The target is an H-NS histone family protein from Burkholderiaceae.

Target sequence: MATYRQLSAQLERLQQKIDKEREKAIADAIAEIRAKIDEYDITPEELGFRPAGSGAAAAATKPKRTLPPKYLNPKTGETWSGRGRAPAWLGKNRGRFLIKD

Starting antibody Fv, numbered sequentially along each chain: VH: EVQLQESGPSLVKPSQTLSLTCSVTGDSVGEGWFSWIRKFPGNKLEYMGYIDFEGETLYHPSLKSRISITRDTSKNQYYLQLNSVTTEDTATYYCASIQSMVWGAGTTVTVSS VL: DIVLTQSPATLSVTPGDSVSLSCRASQSISDKLHWYQQKSHESPRLLIKYATYRASGIPSRFSGSGSGTDFTLSINSVETEDFGMYFCQQINNPLQTFGGGTKLEIK

Predicted complex (target, then binder):
């Protein structure tokens, strides 16, 4: 029959394993969500998050999330995230302005 | 992968013209944006200019009277020409892709009598 | 011209220390700043693009922050391969400019 100490150690090990598996599951879910956000260019508003605008104090404390730039016009320094209406400066061959990293 | 390699003389006499070549692999000189940058003794960097996919250039204002950036898309190369050099043009010269942010290894040019 | 001022000029640290390098712009450049590392006799290596985005293959101990005029490169737990020069570059204007650099050296 296991002692109180032995049972307590087993409980602790199992709890640690549960915590580790939970952390992995959360990390995997976040990676998948980020991949879908990038693939479909999903905005926070489409996910149900509110933009800063419910009040002046809330607006001041929530910085606007911006997408990483995908295209650059070196003649002007302008960038475009790839979402919304394309800038006129892109023209027919967008690859000429693509940020390649 | 994009790779850039500078080539040219390591020693140029004052008043002569410095001519360098950048050979590009993994990308097309005719379809992108490519630049020349130099690093002086003391580690100061100077952006010299670029050439775009149309062959149009932008030059640093202090160099505009002396600099020429050209290309040969059939060789996938672009070039730096800097006229009337002085000892103050002694530097390591880099070519770079603006779009990929990749630089060549650099070539050191000394301007000396 | 947009002037980038880096500080400190030299930073002497022991491996395992955490450090912050400053780059300040003479006018707002929004997020249009890149950070590079350059070791002796090598080409510059992109670390951070657009102020906050790590370049491909860059270890997570490197991070960038800031916008407008004040920018910071942070290195958590400096490793021996991190010693060398660090430059900021602005791409807000067609005439790009660079900071004077910070030398990270072993104490």
């Amino acid at each position: 029959m296991a002692t109180y100490r032995q049972l307590s150690a087993q409980l602790e090990r199992l709890q640690q394993k549960i915590d580790k598996e939970r952390e992995k599951a959360i990390a995997d879910a976040i990676a998948e969500i980020r991949a879908k956000i990038d693939e479909y260019d999903i905005t926070p508003e489409e996910l149900g998050f509110r933009p800063a605008g419910s009040g002046a104090a809330a607006a001041a404390t929530k910085p606007k999330r911006t997408l990483p730039p995908k295209y650059l016009n070196p003649k002007t320094g302008e960038t475009w995230s790839g979402r919304g209406r394309a800038p006129a400066w892109l023209g027919k061959n967008r690859g000429r302005f693509l940020i390649k990293d | 992968e994009v790779q850039l390699q500078e080539s040219g003389p390591s020693l140029v006499k004052p008043s002569q013209t410095l001519s360098l070549t950048c050979s590009v692999t993994g990308d097309s000189v005719g379809e992108g944006w490519f630049s020349w940058i130099r690093k002086f003794p003391g580690n100061k960097l100077e952006y010299m200019g670029y050439i775009d996919f149309e062959g149009e250039t932008l030059y640093h204002p202090s160099l505009k009277s002396r600099i020429s950036i050209t290309r040969d898309t059939s060789k996938n190369q672009y070039y730096l020409q800097l006229n009337s050099v002085t000892t103050e043009d002694t530097a390591t010269y880099y070519c770079a892709s603006i779009q990929s942010m990749v630089w060549g290894a650099g070539t050191t040019v000394t301007v000396s009598s | 011209d947009i002037v980038l001022t880096q500080s400190p000029a030299t930073l002497s640290v022991t491996p395992g220390d955490s450090v912050s390098l400053s780059c300040r712009a003479s006018q707002s450049i929004s997020d249009k700043l890149h950070w590079y590392q350059q070791k002796s006799h090598e080409s510059p290596r992109l670390l951070i693009k657009y102020a906050t985005y790590r370049a491909s293959g860059i270890p997570s101990r490197f991070s960038g922050s800031g916008s407008g005029t004040d920018f910071t490169l942070s290195i958590n737990s400096v490793e021996t391969e991190d010693f060398g020069m660090y430059f900021c570059q602005q791409i807000n204007n067609p005439l790009q400019t660079f900071g004077g650099g910070t030398k990270l050296e072993i104490k």

All structures and changes in binding described here are computational predictions, and none has been confirmed by measurement.

The first variant, heavy-chain p.Phe53Arg + p.Gln99Glu with light-chain p.Tyr50Val, is a far poorer predicted binder than the starting design. In that design, heavy-chain Phe53 rests against target Arg96 and Phe97, while light-chain Tyr50 covers target Pro69, Thr79 and Ile99. Heavy-chain Gln99 hydrogen-bonds to the target backbone at Gly95, Arg96 and Leu98. Glutamate lacks glutamine's amide donor, and two aromatic rings disappear as well. The variant cannot be placed reliably, so these possible costs remain unresolved.

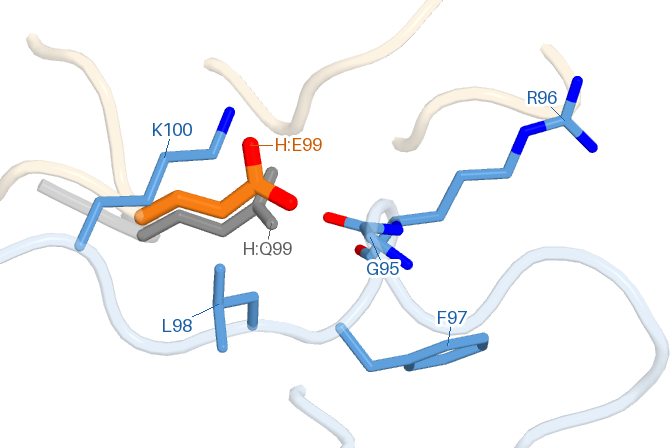
Heavy-chain p.Gln99Glu is overlaid on the earlier pose near target Gly95, Arg96, Leu98 and Lys100, with the old side chain gray, the new one orange and target residues blue. Only one of the repeated predictions is pictured each time, with dashes for its possible hydrogen bonds; the text counts only contacts that most of the models share.

Combining heavy-chain p.Ser100Lys with light-chain p.Ala55Arg + p.Ile91Ser is predicted to impair binding severely. Heavy-chain Ser100 lies against target Lys100, so a lysine here could bring like charges together. The two light-chain residues originally make only marginal contacts, Ala55 with target Asp101 and Ile91 with target Leu72 and Gly77. No dependable pose emerges, and the starting design remains the current lead.

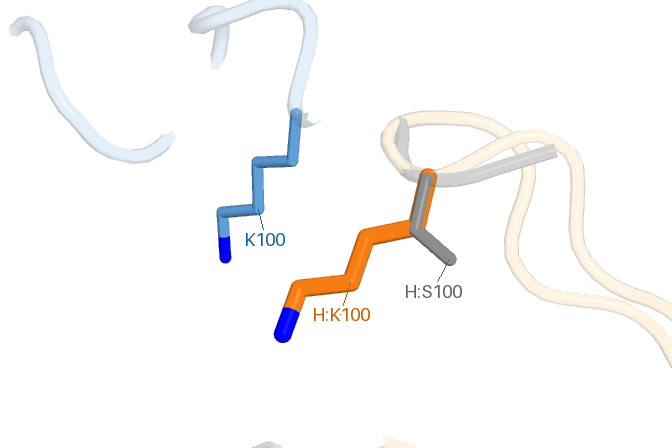
Heavy-chain p.Ser100Lys is overlaid on the earlier pose beside target Lys100.

Light-chain p.Pro94Gly, in CDR-L3, is a better predicted binder and becomes the current lead. Proline packs against target Lys75 and Thr76, whereas glycine forms a backbone-to-backbone hydrogen bond with Lys75. Glycine supplies the backbone NH that proline lacks and allows more conformations, either of which may enable this bond. The gain comes despite the loss of a salt bridge between heavy-chain Asp52 and target Lys75.

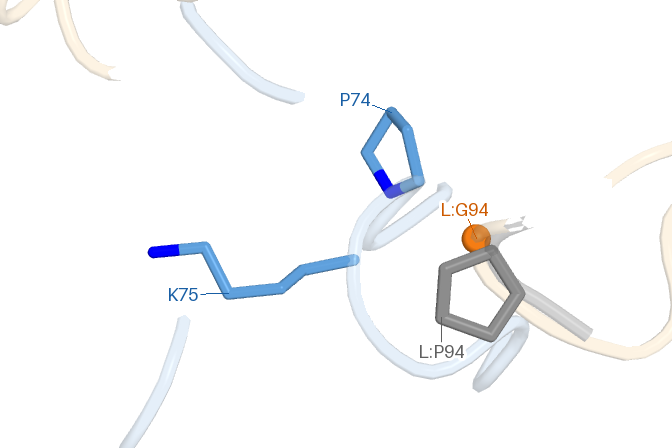
Light-chain p.Pro94Gly is shown near target Pro74 and Lys75, with the old binder overlaid on the new pose.

Heavy-chain p.Ser100Pro with light-chain p.Ser56Ala + p.Asn92Asp is expected to be a much weaker binder. The original residues only brush the target: heavy-chain Ser100 at target Lys100 and Asp101, light-chain Ser56 at Asp101, and light-chain Asn92 at Thr76 and Gly77. Proline might distort CDR-H3 next to the hydrogen-bonding Gln99, but the model gives no trustworthy pose to support this idea.

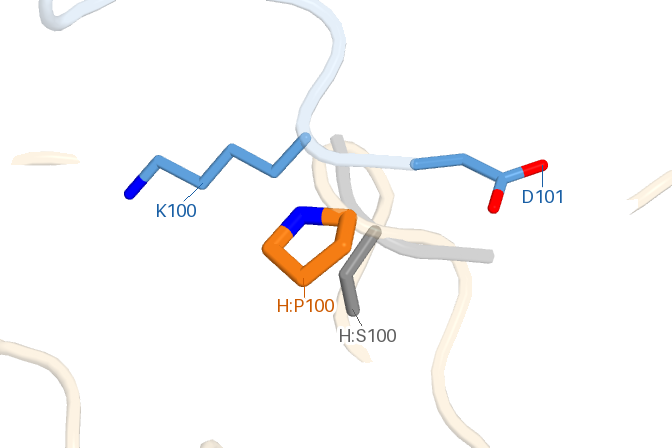
Heavy-chain p.Ser100Pro is overlaid on the earlier pose near target Lys100 and Asp101.

Light-chain p.Ala55Ser leaves predicted binding essentially unchanged. Alanine grazes target Asp101, and serine makes no consistent target contact. The added hydroxyl finds no steady partner on the target in this setting, and the current lead keeps alanine.

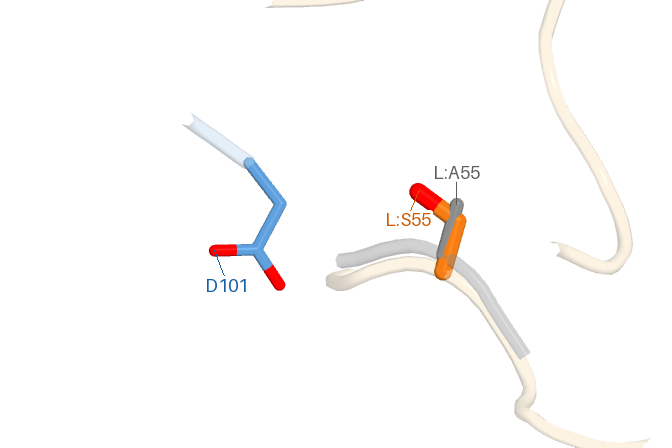
Light-chain p.Ala55Ser is shown near target Asp101.

The pair light-chain p.Ser56Thr + p.Ile91Val is computed to be favorable, and both replacements are carried forward. One adds a methyl group and the other shortens a hydrophobic side chain. Their contacts stay marginal, with target Asp101 and Gly77 respectively. The salt bridge from heavy-chain Asp52 to target Lys75 returns, but the local contacts do not explain the gain or show which replacement supplies it.

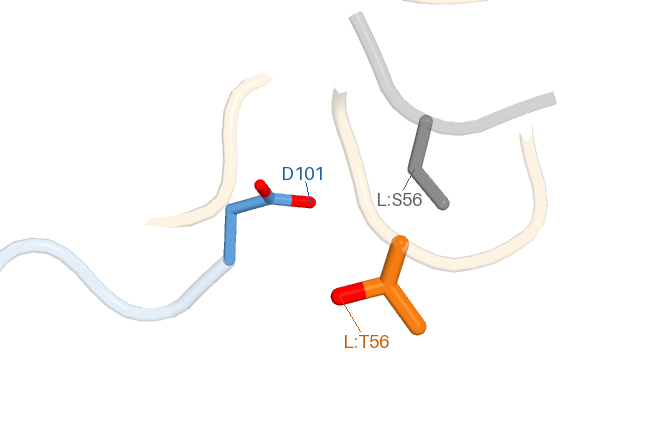
Light-chain p.Ser56Thr is shown near target Asp101.

Heavy-chain p.Gln99Leu is predicted to impair binding. Leucine keeps the backbone-to-backbone hydrogen bond with target Lys100 and packs against target Leu72, Phe97 and Leu98. However, it cannot make glutamine's side-chain bonds to the backbone of target Gly95, Arg96 and Leu98. Satisfying these polar groups at the end of a short helix appears to be worth more than the new hydrophobic contact, and glutamine stays.

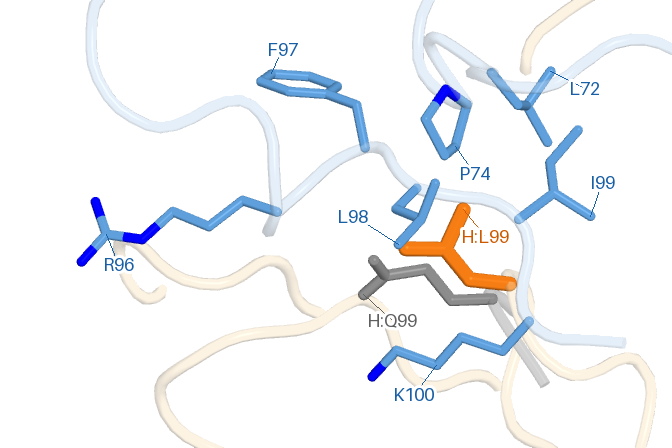
Heavy-chain p.Gln99Leu is shown among target Leu72, Arg96, Phe97, Leu98 and Lys100.

A variant carrying heavy-chain p.Glu54Ile and light-chain p.Tyr53Leu + p.Gly94Leu is a far poorer predicted binder. In the current lead, heavy-chain Glu54 only skims target Lys75, to which light-chain Gly94 bonds through its backbone. Light-chain Tyr53 hydrogen-bonds to target Thr66 and lies against Pro68 and Pro69. Leucine at light-chain position 94 could crowd the close backbone approach, although the pose is too uncertain to single out any replacement.

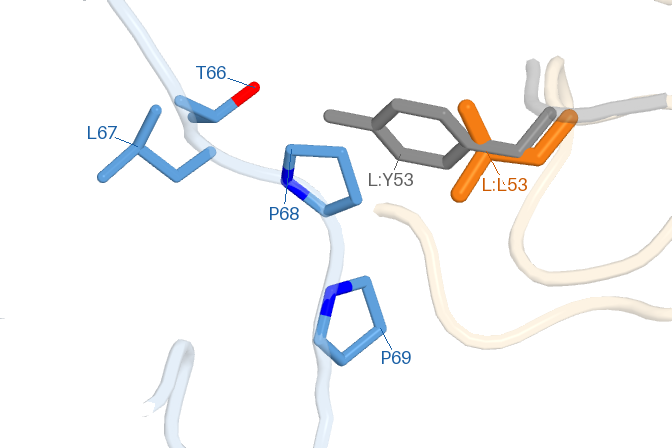
Light-chain p.Tyr53Leu is shown near target Thr66, Pro68 and Pro69.

Light-chain p.Lys49Tyr + p.Tyr53Ile + p.Ala55Ser is expected to be a stronger binder and becomes the current lead. At framework position 49, tyrosine trades lysine's salt bridge with target Asp101 for a hydrogen bond to that residue and packing against both it and target Ile99. Light-chain Ser55 and the backbone of light-chain Thr56 now also hydrogen-bond to Asp101. Light-chain Ile53 keeps contact with target Pro68 but gives up Thr66 and Pro69, and the heavy-chain Asp52 salt bridge disappears again.

The network around target Asp101 plausibly outweighs these losses. Serine at light-chain position 55 made no difference on its own earlier, so its hydrogen bond seems to depend on its neighbors. Individual contributions cannot be separated.

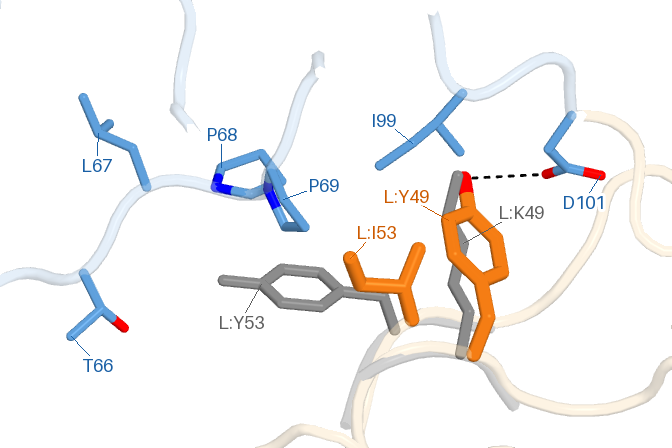
Light-chain p.Lys49Tyr + p.Tyr53Ile is shown with target Thr66, Pro68, Pro69, Ile99 and Asp101.

Heavy-chain p.Phe53Arg with light-chain p.Asn92Pro is computed to be strongly unfavorable. Arginine replaces a ring that rests on target Arg96 and Phe97, putting positive charge near an already positive residue. Proline may constrain CDR-L3 where asparagine lightly touches target Thr76 and Gly77. As with the earlier variant containing heavy-chain Arg53, no reliable pose results, but neither variant tests that arginine alone.

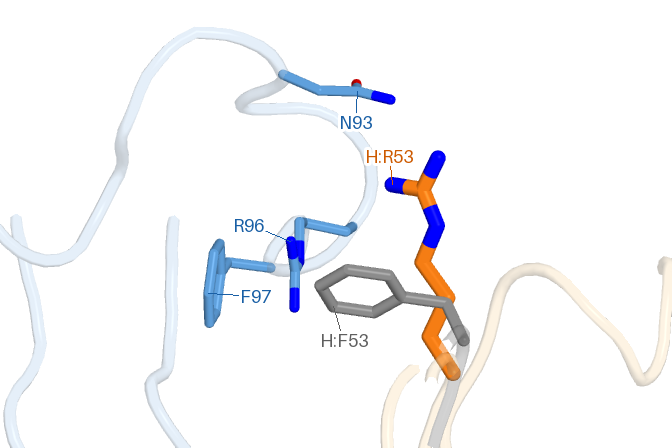
Heavy-chain p.Phe53Arg is shown near target Asn93, Arg96 and Phe97.

Heavy-chain p.Asp27Tyr + p.Trp33Leu, both in CDR-H1, is predicted to impair binding greatly. Heavy-chain Asp27 forms a salt bridge with target Lys100. Heavy-chain Trp33 spans target Pro74, Lys75 and Phe97 and hydrogen-bonds to the backbone of Arg96. Tyrosine lacks the charge, and leucine lacks both the broad ring and its NH donor. Either loss could matter, and the model cannot place the variant with confidence.

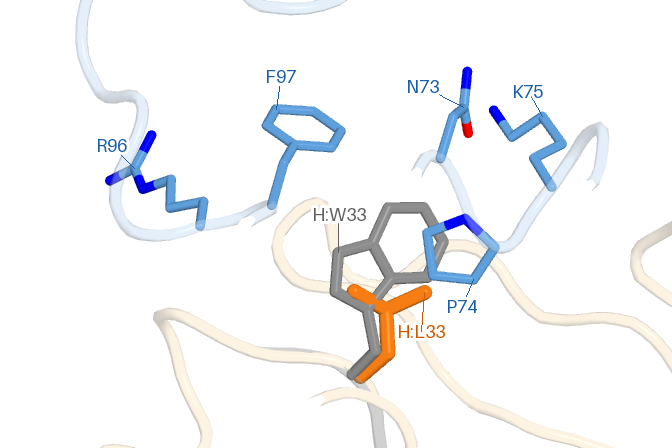
Heavy-chain p.Trp33Leu is overlaid on the earlier pose near target Pro74, Lys75, Arg96 and Phe97.

With light-chain p.Tyr49Lys + p.Ser55Ala + p.Asn92Phe, the antibody is expected to be a much weaker binder. The restored lysine forms a salt bridge and a hydrogen bond with target Asp101 but loses tyrosine's packing on target Ile99. Alanine gives up serine's hydrogen bond to Asp101. Phenylalanine, like asparagine, makes little contact with target Thr76 and Gly77. The result fits a preference for tyrosine and serine, though the phenylalanine may also contribute.

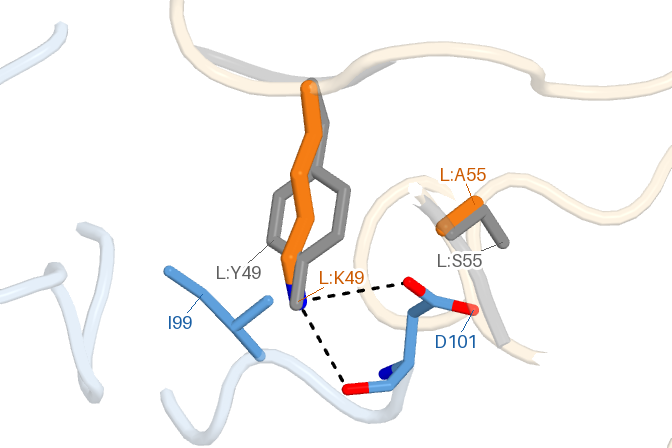
Light-chain p.Tyr49Lys + p.Ser55Ala is shown near target Ile99 and Asp101, with the old binder overlaid on the new pose.

Heavy-chain p.Glu31Leu with light-chain p.Tyr49Asn is a poorer predicted binder. Leucine packs against target Arg96 but cannot reproduce glutamate's salt bridge with it. Asparagine still hydrogen-bonds to target Asp101, yet loses the ring's packing on Ile99 and Asp101. The backbone bond from light-chain Thr56 to Asp101 also goes. Each replacement preserves only part of its site's chemistry, so either may account for the decline.

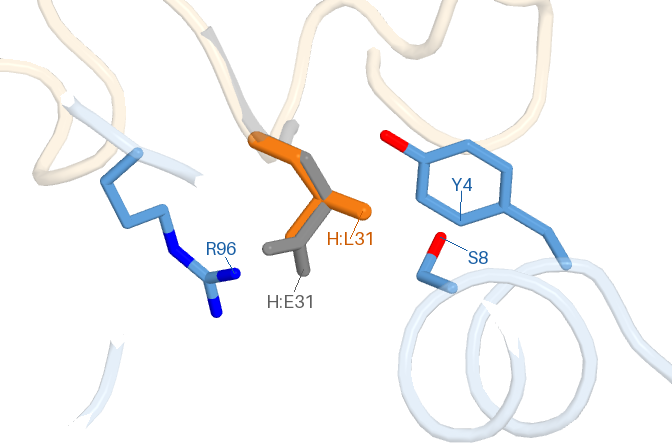
Heavy-chain p.Glu31Leu is shown with target Tyr4, Ser8 and Arg96, with the old binder overlaid on the new pose.

On its own, light-chain p.Tyr50Arg is computed to be highly unfavorable. Tyrosine covers target Pro69, Thr79 and Ile99, whereas arginine reaches only Thr79. The neighboring light-chain Tyr49 also loses its contact with Ile99. A flexible, charged side chain apparently cannot substitute for a ring on this largely nonpolar patch. The salt bridge between heavy-chain Asp52 and target Lys75 reappears without rescuing the variant.

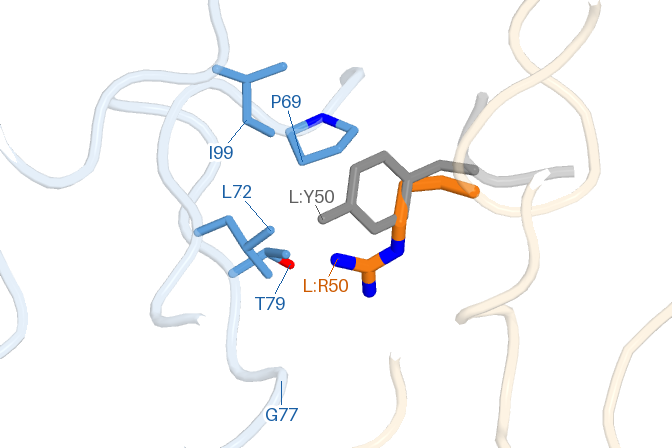
Light-chain p.Tyr50Arg is shown among target Pro69, Leu72, Thr79 and Ile99.

Heavy-chain p.Gln99Trp is a far poorer predicted binder. Glutamine fits against target Leu98 and Lys100 while bonding to the backbone of Gly95, Arg96 and Leu98. The rigid indole is probably too bulky and cannot reproduce the amide's bonding pattern, although no credible pose is available to check this. Together with the leucine variant, this suggests that the site needs precise polar pairing.

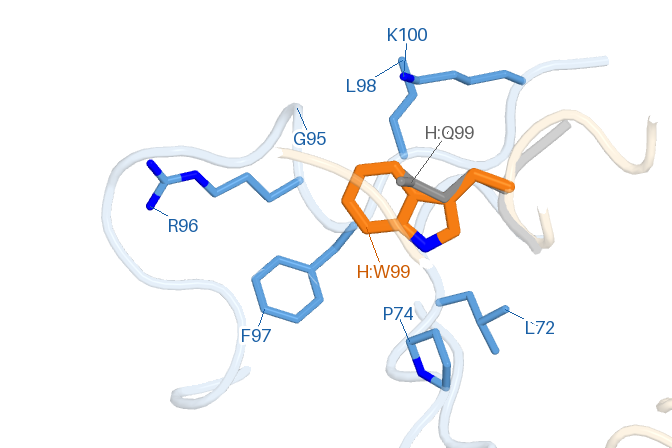
Heavy-chain p.Gln99Trp is overlaid on the earlier pose near target Gly95, Arg96, Phe97, Leu98 and Lys100.

Heavy-chain p.Tyr50Arg with light-chain p.Val91Asp is predicted to impair binding markedly. Both positions remain in slight contact with the target, the arginine at target Pro74 and Lys75 and the aspartate at target Leu72 and Gly77. Elsewhere, light-chain Tyr49 loses its packing on target Ile99, and light-chain Gly94 loses its backbone bond to target Lys75. The new charges may therefore act indirectly, by disturbing how the loops sit.

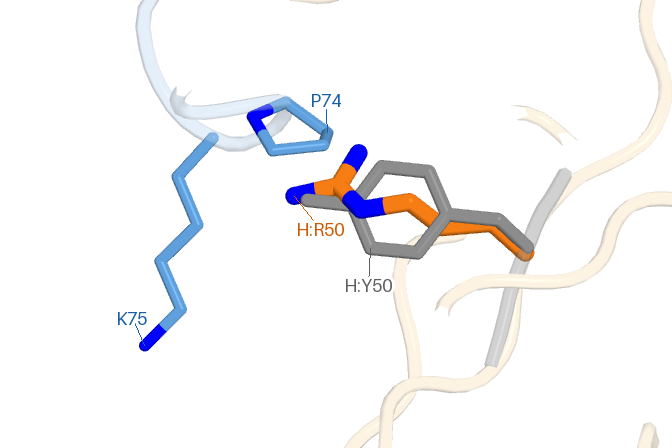
Heavy-chain p.Tyr50Arg is shown near target Pro74 and Lys75, with the old binder overlaid on the new pose.

Heavy-chain p.Ser100Leu is expected to be a much weaker binder. Leucine packs against target Lys100, which serine only grazes in the current lead, so the contacts do not explain the loss. Lysine and proline here also appeared in unfavorable variants, suggesting that this CDR-H3 position suits a small residue that leaves the backbone unconstrained.

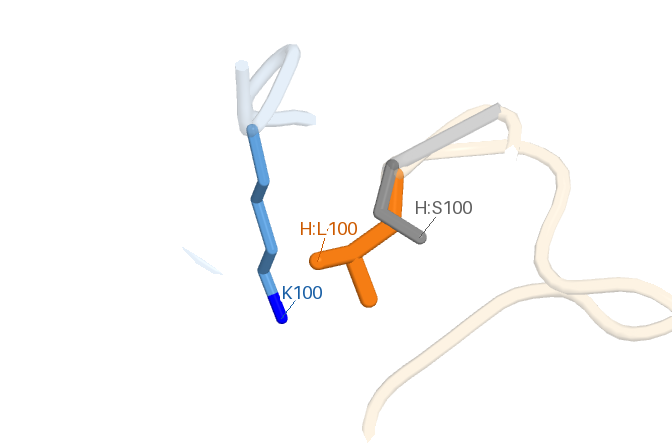
Heavy-chain p.Ser100Leu is shown beside target Lys100.

The best design overall carries light-chain p.Lys49Tyr + p.Tyr53Ile + p.Ala55Ser + p.Ser56Thr + p.Ile91Val + p.Pro94Gly, with the heavy chain unchanged. It is a far better predicted binder than the starting design, and its modelled interface is moderately confident.

Final sequence: VH: EVQLQESGPSLVKPSQTLSLTCSVTGDSVGEGWFSWIRKFPGNKLEYMGYIDFEGETLYHPSLKSRISITRDTSKNQYYLQLNSVTTEDTATYYCASIQSMVWGAGTTVTVSS VL: DIVLTQSPATLSVTPGDSVSLSCRASQSISDKLHWYQQKSHESPRLLIYYATIRSTGIPSRFSGSGSGTDFTLSINSVETEDFGMYFCQQVNNGLQTFGGGTKLEIK

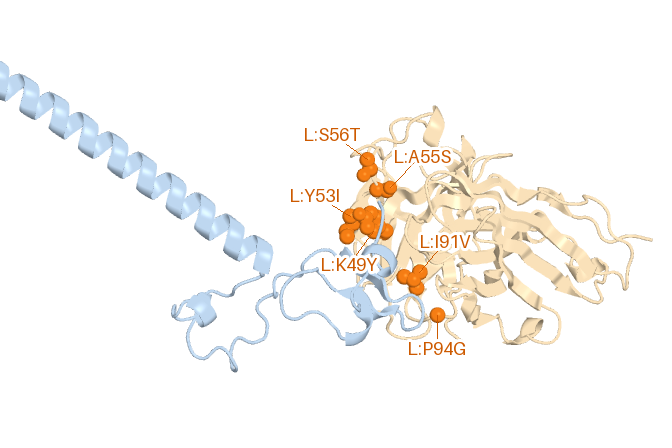
The whole final complex is shown with the target pale blue, the binder pale orange and side chains that differ from the start as orange spheres.

Against this target, the predictions favor a binder that combines backbone hydrogen bonds with aromatic packing. Heavy-chain position 99 calls for glutamine to engage the backbone of target Gly95, Arg96 and Leu98, with a small serine beside it at position 100. Light-chain position 50 calls for tyrosine over target Pro69, Thr79 and Ile99, and light-chain position 94 favors glycine for a backbone bond to target Lys75. Single replacements support each of these preferences.

Combined replacements give less direct support for the rest. Heavy-chain Trp33 and Phe53 provide rings around target Arg96 and Phe97, while heavy-chain Asp27 and Glu31 provide negative charges for target Lys100 and Arg96. Target Asp101 appears best served by neutral hydrogen-bond donors at light-chain Tyr49, Ser55 and Thr56, with the tyrosine also covering target Ile99. Compact hydrophobic residues are accommodated at light-chain positions 53 and 91.

The predictions argue against exchanging the interface rings for smaller or positively charged side chains, placing hydrophobic bulk at heavy-chain positions 99 and 100, or introducing charges at heavy-chain position 50 and light-chain position 91 together. They also give little reason to pursue the salt bridge from heavy-chain Asp52 to target Lys75, which comes and goes in both better and poorer variants.